Client: My target is endoribonuclease YbeY from Anaerolineaceae.

Target sequence: MIDIIYSANLKSQLNATLFERRIFLAQQLLGLDEEIITVKVCDDEEMHALNKMYRDIDDTTDVLSFNLDFDDPGQKQLVLGDIIISLIRANQQAIENEHSLEDEMTLLAIHGLLHLMGHDHALKKEKQIMFSLQENIYQQVVSGDYES

Starting binder: QKFSFLKLPFSFFDDKYSAEDFAGVEELDLDELKELLLHLRLFFFRFRREVLKKLGGGDNKEEVREKYKKAKERFKEIYQIIREAVKKQKEQQ

A model of the two together, with the target as the first chain:
């Protein structure tokens, strides 16, 4: 199960239906459809506050992941964790990368999902494995746009 | 106001838990409840990281484990209260 939370007015600033469908597909491709995951879409001011409050980093970023591996009482489902994405940073990066905002948001969400699964990119070998998987999932997800 | 729950201090997981900190939870809508659950999980994430640092330090490990056990039980209790409020709101739609 995936819950998506948009900070005020941000839901109307992207094709939320496409984004949500893509994230649902990414969750299934990664074998995470039984886990509980929350994705929050926020602005840079909120991202800065969350990063400072929960990571002790006085700066903004594009995506944060908080893995929990917590058994949900009463439902026997694993709460895998939370992903926070800055729409503002995603829009800047979409322009730089010459693709749509929805494409960039999809990449950042997949990146967050891989972090929740325990992937990391601190070491060069881990970085290569993680980004290779990210690209593979991304290509499958965007191919799915045309199959409905 | 409605989001005062979102600024829970780390001492919340110590002996300073108060039921009055959650007196307004039934007044929240579904989106506010989801936001509250998010911040509760983030508080627990940060607390767990601090516990792991102290256990890595080697001193007072038994006291730290006991504090973590109590905090984890308080987190589960509060998480369940808010989850039940979410469930009730979904059933009333």
């Amino acid at each position: 199960m995936i819950d998506i939370i948009y900070s005020a007015n941000l839901k109307s600033q992207l094709n939320a239906t496409l984004f949500e469908r893509r994230i649902f597909l990414a969750q299934q491709l990664l074998g995470l459809d039984e886990e509980i995951i929350t994705v929050k879409v926020c602005d840079d001011e909120e991202m800065h506050a969350l990063n400072k409050m929960y990571r002790d980093i006085d700066d903004t970023t594009d995506v944060l992941s908080f893995n929990l591996d917590f058994d949900d009482p009463g439902q026997k489902q694993l709460v895998l964790g939370d992903i926070i994405i800055s729409l503002i940073r995603a829009n800047q990066q979409a322009i730089e990368n010459e693709h749509s905002l929805e494409d960039e948001m999809t990449l950042l969400a997949i990146h967050g999902l891989l972090h929740l699964m325990g992937h990391d990119h601190a070491l060069k070998k881990e970085k290569q494995i993680m980004f290779s998987l990210q690209e593979n999932i991304y290509q499958q997800v965007v191919s799915g746009d045309y199959e409905s | 106001q409605k989001f005062s729950f979102l600024k829970l201090p780390f001492s919340f997981f110590d002996d300073k838990y108060s039921a009055e900190d959650f007196a307004g939870v039934e007044e929240l809508d579904l989106d506010e409840l989801k936001e509250l659950l998010l911040h509760l999980r983030l508080f627990f994430f940060r607390f767990r990281r601090e516990v792991l640092k102290k256990l890595g330090g080697g001193d007072n490990k038994e006291e730290v484990r006991e504090k973590y056990k109590k905090a984890k039980e308080r987190f589960k209790e509060i998480y369940q209260i808010i989850r039940e409020a979410v469930k009730k709101q979904k059933e009333q739609q």

Consultant: Every structure and every effect on binding discussed here is computed, not measured.

Client: Could you check whether Glu35Asp + Tyr79Asn gives the target a stronger partner than the starting design, our reference?

Consultant: No, a far weaker one is predicted. In the binder's first helix, Asp35 keeps the salt bridge to target Lys40. In the second, Asn79 loses the packing that tyrosine made against target Phe70, and elsewhere binder His39 loses its hydrogen bond to target Tyr54. Losing the aromatic contact may matter, but neither mutation is tested alone.

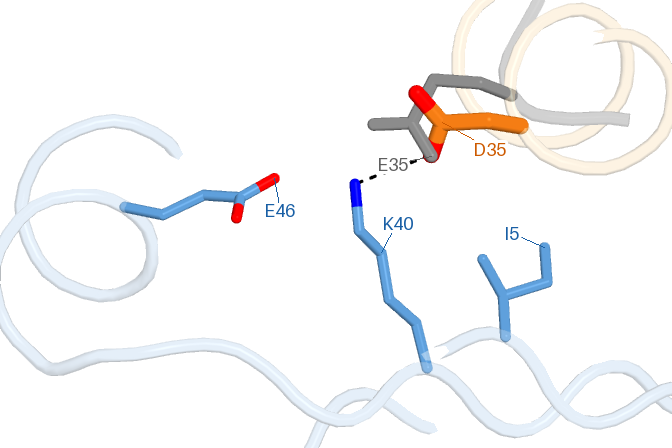
Glu35Asp near target Ile5, Lys40 and Glu46, with the old side chain gray, the new one orange and target residues blue. Only one of the repeated predictions is pictured each time, with dashes for its possible hydrogen bonds; a bond that most other predictions lack is treated as absent in the text.

Client: What is your verdict on Phe43Trp + Arg83His: a help, a hindrance or neither?

Consultant: Neither, by the prediction, so the reference stays. Binder Phe43 only grazes target Tyr54, whereas tryptophan packs against it and adds a hydrogen bond. Meanwhile His83 gives up arginine's salt bridge to target Asp72, and binder Phe45 loses touch with target Arg55. The gains and losses may cancel.

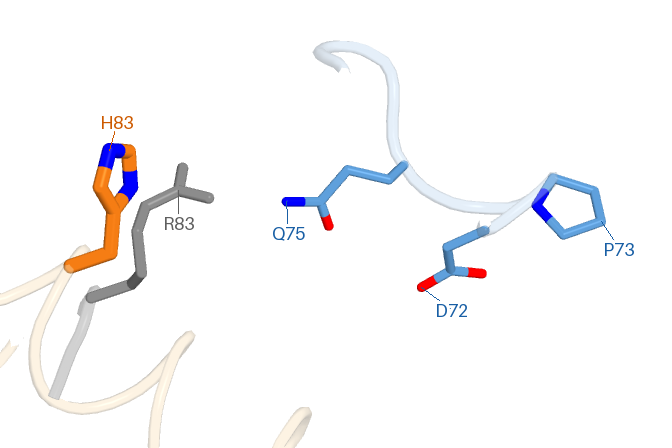
Arg83His with target Asp72, Pro73 and Gln75.

Client: Is the Phe45Trp + Gly56Lys mutant a weaker or stronger partner?

Consultant: Stronger, the model suggests, and it becomes the reference. Binder Phe45, in the first helix, lies against target Arg55, Phe66, Asn67 and Leu68. Tryptophan still packs on Arg55 and Phe66, and its ring NH, which phenylalanine lacks, can hydrogen-bond to the Asn67 backbone. Binder position 56 has no steady target contact either way, so Trp45 is the likelier cause, though that is an inference.

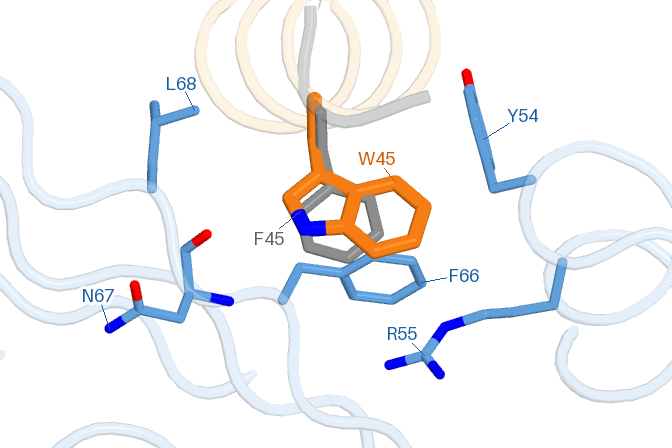
Phe45Trp with target Tyr54, Arg55, Phe66, Asn67 and Leu68.

Client: Can I order Leu38Phe + Arg48Met without worrying about losing binding?

Consultant: Yes, binding is expected to hold steady, and the reference is unchanged. Binder Phe38 keeps leucine's contacts with target Lys40 and Ile84, trading Ile5 and Asp82 for Leu50. Met48 cannot make arginine's hydrogen bonds to the backbone of target Asn67 and Leu68. Binder Trp45 also loses its hydrogen bond but gains packing on target Tyr54, so new nonpolar contact may offset the polar losses.

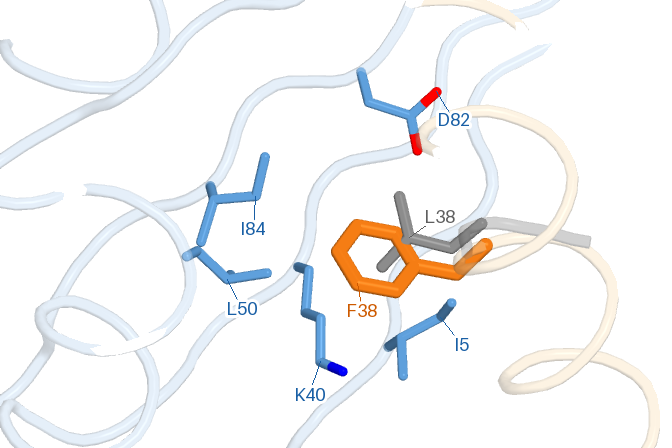
Leu38Phe with target Ile5, Lys40, Leu50, Asp82 and Ile84.

Client: Does Lys34Gln + Gln80Ala give better affinity than the reference?

Consultant: No, predicted affinity is about equal, so neither is kept. Binder Gln34 still rests on target Ile5 but has no charge for lysine's salt bridge to Asp3. In the second helix, Ala80 touches target Pro73 as glutamine did. The salt bridge appears dispensable.

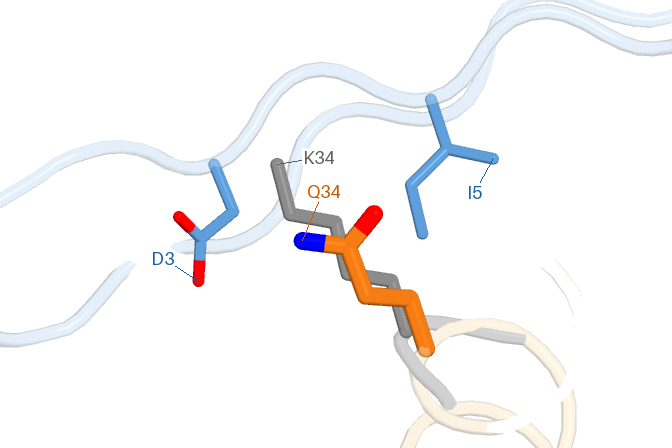
Lys34Gln with target Asp3 and Ile5.

Client: Does Lys34Met + Leu42Lys + Phe43Leu reduce binding?

Consultant: Yes, the predicted drop is large. Binder Leu42 sits against target Tyr54 and Phe66. Lysine reaches Leu50 and Ile84 as well, but placing a charge among these largely nonpolar side chains is probably costly. Met34 packs on target Asp3 and Ile5 without a salt bridge, Leu43 remains marginal, and binder Trp45 loses its hydrogen bond. I suspect Lys42 most, without being able to separate the three.

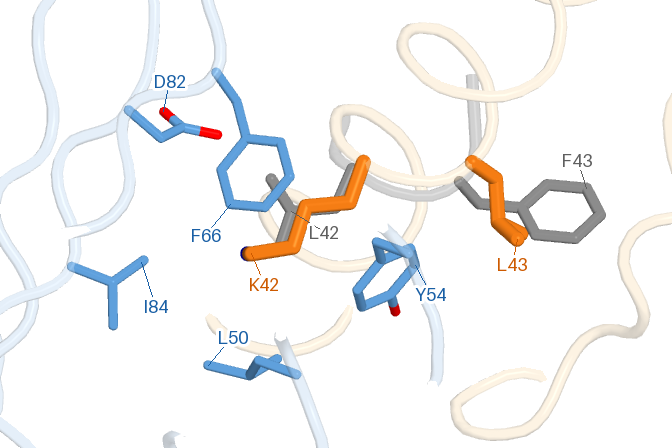
Leu42Lys and Phe43Leu with target Leu50, Tyr54, Phe66, Asp82 and Ile84.

Client: Would Glu35Lys + Phe44Met + Phe75Ile give the target a stronger partner?

Consultant: No, a much weaker one in the model. Reversing the charge at binder position 35 removes both the salt bridge to target Lys40 and the packing on Ile5. Ile75 loses the contact that phenylalanine made with target Phe70, although Met44 shifts from Leu68 to that ring. Binder Trp45 also loses its hydrogen bond, and binder Arg49 its salt bridge to target Asp56. Several losses probably add up.

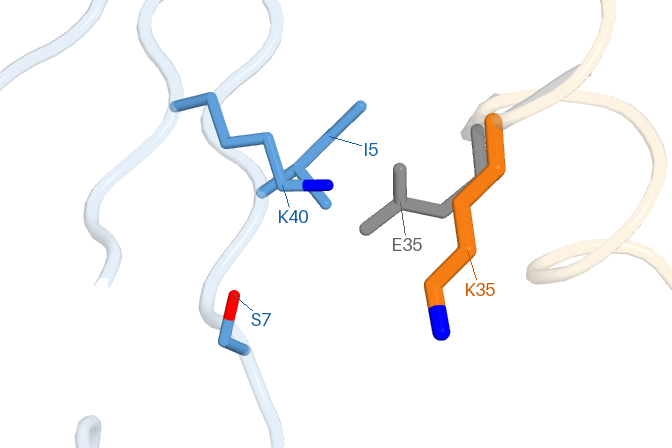
Glu35Lys with target Ile5, Ser7 and Lys40.

Client: Is Glu35Gln + Phe75Tyr a help or a hindrance?

Consultant: A predicted hindrance. Binder Gln35 stays on target Ile5 and no longer puts a negative charge near Glu46, but its salt bridge to Lys40 becomes a neutral hydrogen bond. Tyr75, despite being aromatic, makes no steady contact with target Phe70. Both mutants altering this pair of positions fall behind, so I cannot say which position matters more.

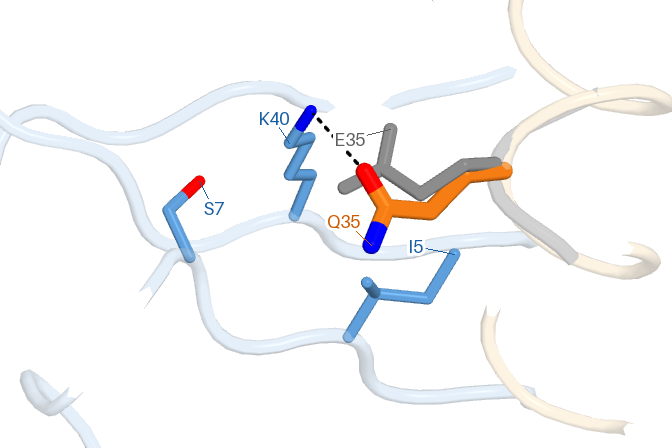
Glu35Gln with target Ile5, Ser7 and Lys40.

Client: Is Arg48Tyr + Arg49Tyr weaker or stronger?

Consultant: Weaker, as modelled. Binder Arg48 hydrogen-bonds to the backbone of target Asn67 and Leu68, while Arg49 bonds to the Tyr54 backbone and pairs with Asp56. Neither tyrosine finds a lasting contact. Flexible, positively charged side chains seem better suited to these oxygens than stiff rings.

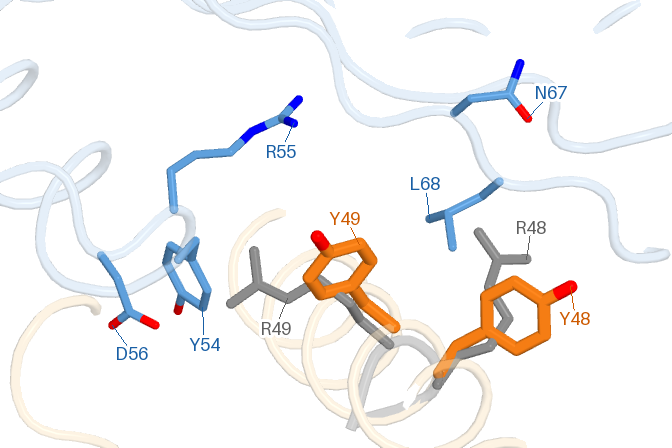
Arg48Tyr and Arg49Tyr with target Tyr54, Arg55, Asp56, Asn67 and Leu68.

Client: Can I order Lys34Gln + Arg41Lys + Glu73Gly without losing binding?

Consultant: Yes, binding is predicted to improve, and this is the new reference. Binder Lys41 repeats what arginine did: a hydrogen bond to target Thr38, packing on Leu68 and a salt bridge to Asp82. Gln34 again gives up target Asp3, and position 73 has no steady contact before or after.

The mutated residues' contacts do not explain the gain, but shifts elsewhere might. Binder Lys90 now pairs with target Asp3, Tyr79 hydrogen-bonds to target Asp72, and His39 packs on target Tyr54, although binder Glu35 and Leu38 lose some packing.

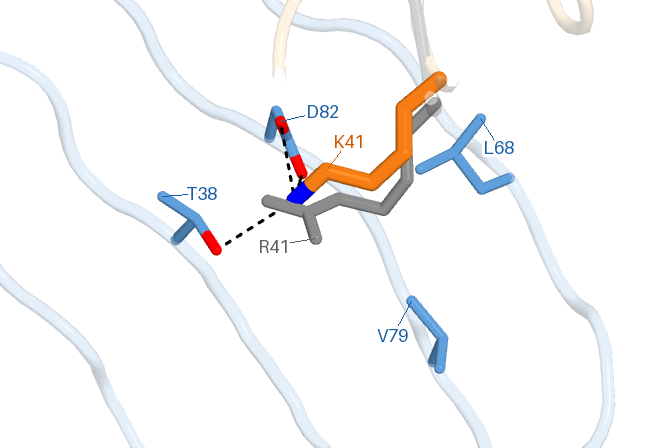
Arg41Lys with target Thr38, Leu68, Val79 and Asp82.

Client: Does Phe44Tyr + Gln80Ala improve affinity over that reference?

Consultant: No, computed affinity is about the same, and the reference stands. Binder Phe44 has no steady target contact in this design, and tyrosine only brushes target Leu68 and Phe70. Ala80 again keeps the contact with target Pro73, which suggests a small side chain is enough there.

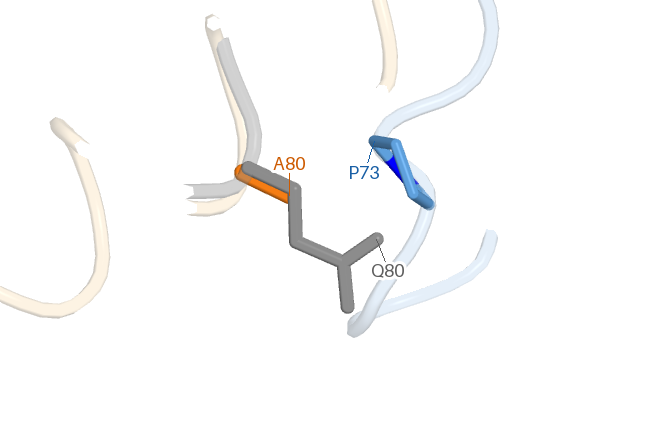
Gln80Ala with target Pro73.

Client: Does Leu38Phe + Leu42Ile + Arg83Met reduce binding?

Consultant: Yes, sharply, according to the prediction. Binder Phe38 adds target Leu50 and Ile84 to its contact with Lys40, and Ile42 still meets Tyr54 and Phe66. However, Met83 loses the salt bridge to target Asp72, binder His39 stops packing on Tyr54, and binder Arg49 comes near the like-charged target Arg55. Earlier mutants held level with Phe38 or without Arg83, which casts suspicion on Ile42 or on the combination.

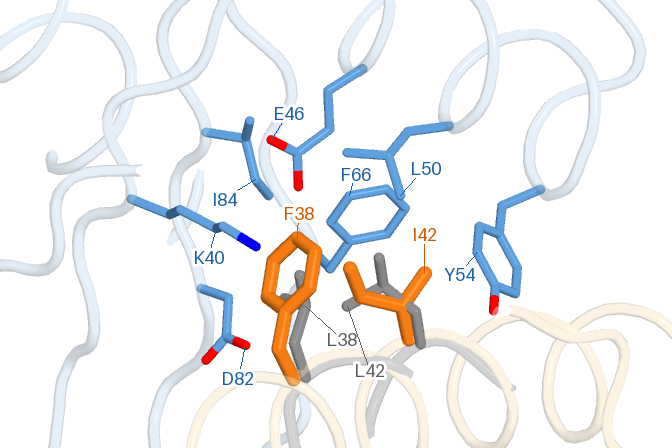
Leu38Phe and Leu42Ile with target Lys40, Glu46, Leu50, Tyr54, Phe66, Asp82 and Ile84.

Client: Could you check whether His39Tyr + Leu42Ile makes a stronger partner?

Consultant: No, it is predicted to be weaker. Binder His39 packs on target Tyr54 and hydrogen-bonds to it. Tyrosine leaves that partner, bonding to target Lys40 and Glu46 and lying against Leu50. Ile42 keeps leucine's neighbors, yet both mutants carrying it do worse. Its branch close to the backbone may fit less well or strain the helix, though it is never tested alone.

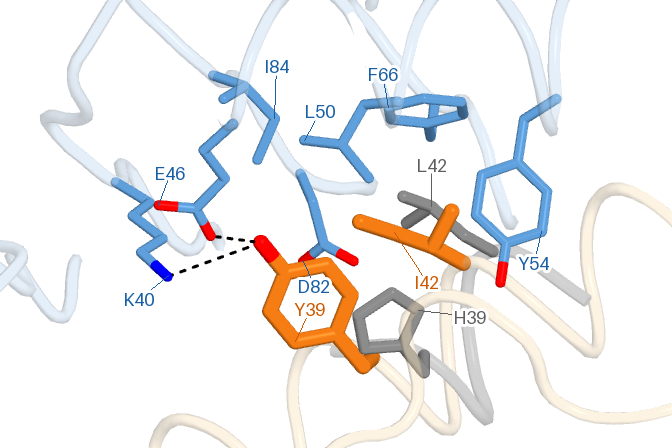
His39Tyr and Leu42Ile with target Lys40, Glu46, Leu50, Tyr54, Phe66, Asp82 and Ile84.

Client: And your verdict on Leu38Lys + Leu42Asp?

Consultant: A major hindrance in the prediction. In the reference, binder Leu38 packs on target Lys40, and Leu42 on Tyr54 and Phe66. The mutant cannot be placed on the target with confidence, so I cannot describe its contacts. Charging both positions plausibly spoils a nonpolar surface, in keeping with the Lys42 mutant.

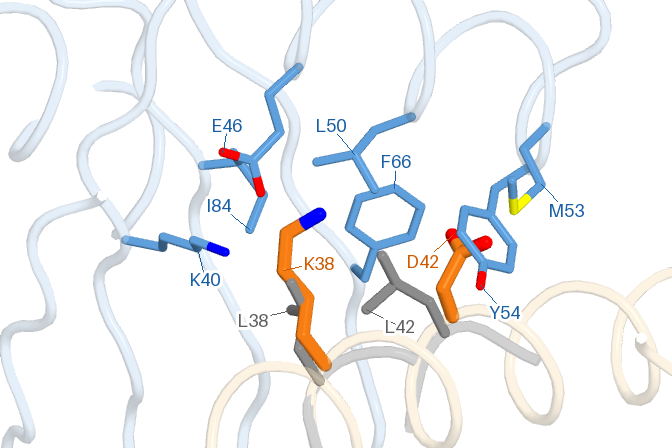
Leu38Lys and Leu42Asp, laid onto the earlier design's pose, with target Lys40, Glu46, Leu50, Met53, Tyr54, Phe66 and Ile84.

Client: Is Phe43Gly + Arg48Lys a weaker or stronger partner?

Consultant: Stronger, by the prediction, so it becomes the reference. Binder Gly43 gives up most of phenylalanine's contact with target Tyr54, and Lys48 keeps only the hydrogen bond to the target's Leu68 backbone. But a binder loop now joins in, with Leu8 against target Met53 and Pro9 against Met53 and Tyr54. Removing the ring may make room for that loop, although the two mutations are not separated.

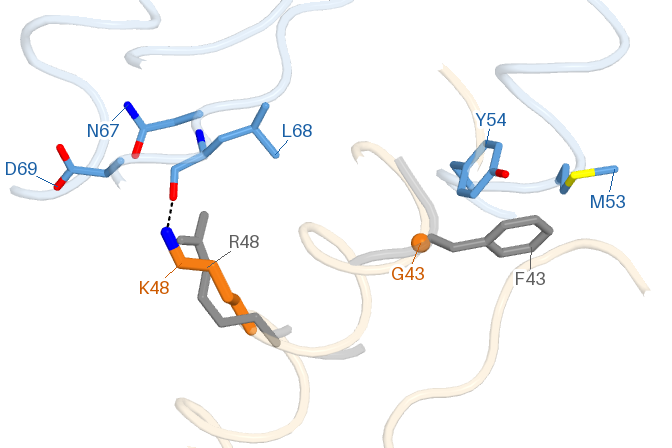
Phe43Gly and Arg48Lys with target Met53, Tyr54, Asn67, Leu68 and Asp69.

Client: Which design is best overall?

Consultant: That one, which carries Lys34Gln + Arg41Lys + Phe43Gly + Phe45Trp + Arg48Lys + Gly56Lys + Glu73Gly. It is predicted to bind far better than the starting design, with a confidently modelled interface.

Final sequence: QKFSFLKLPFSFFDDKYSAEDFAGVEELDLDELQELLLHLKLGFWRFKREVLKKLKGGDNKEEVREKYKKAKGRFKEIYQIIREAVKKQKEQQ

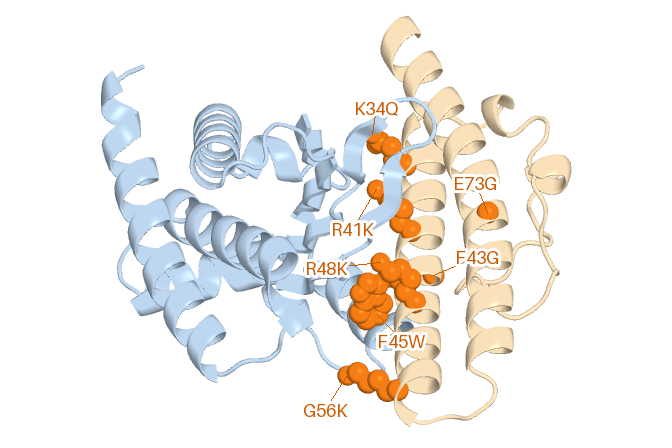
The whole final complex, with the target pale blue, the binder pale orange and side chains that differ from the start as orange spheres.

Client: What does this target want from a binder?

Consultant: Bearing in mind that the mutations all come in groups, the predictions favor nonpolar cover for target Leu50, Met53, Tyr54 and Phe66. The binder supplies it with Leu38, Leu42 and Trp45, plus Leu8 and Pro9 from the loop, while His39 hydrogen-bonds to Tyr54.

Around that patch, they favor an acid at binder position 35 for target Lys40, and positive side chains at binder positions 41 and 48 for target Asp82 and the Leu68 backbone. In the second helix, binder Phe75 and Tyr79 cover target Phe70, and Arg83 pairs with target Asp72, though one mutant holds level without it. Binder positions 34 and 80 look tolerant, and 43 can be small.

The predictions argue against charge at binder positions 38 and 42, isoleucine at 42, tyrosines at 48 and 49 together, and changes that give up the salt bridge to target Lys40 or the aromatic contacts with target Phe70.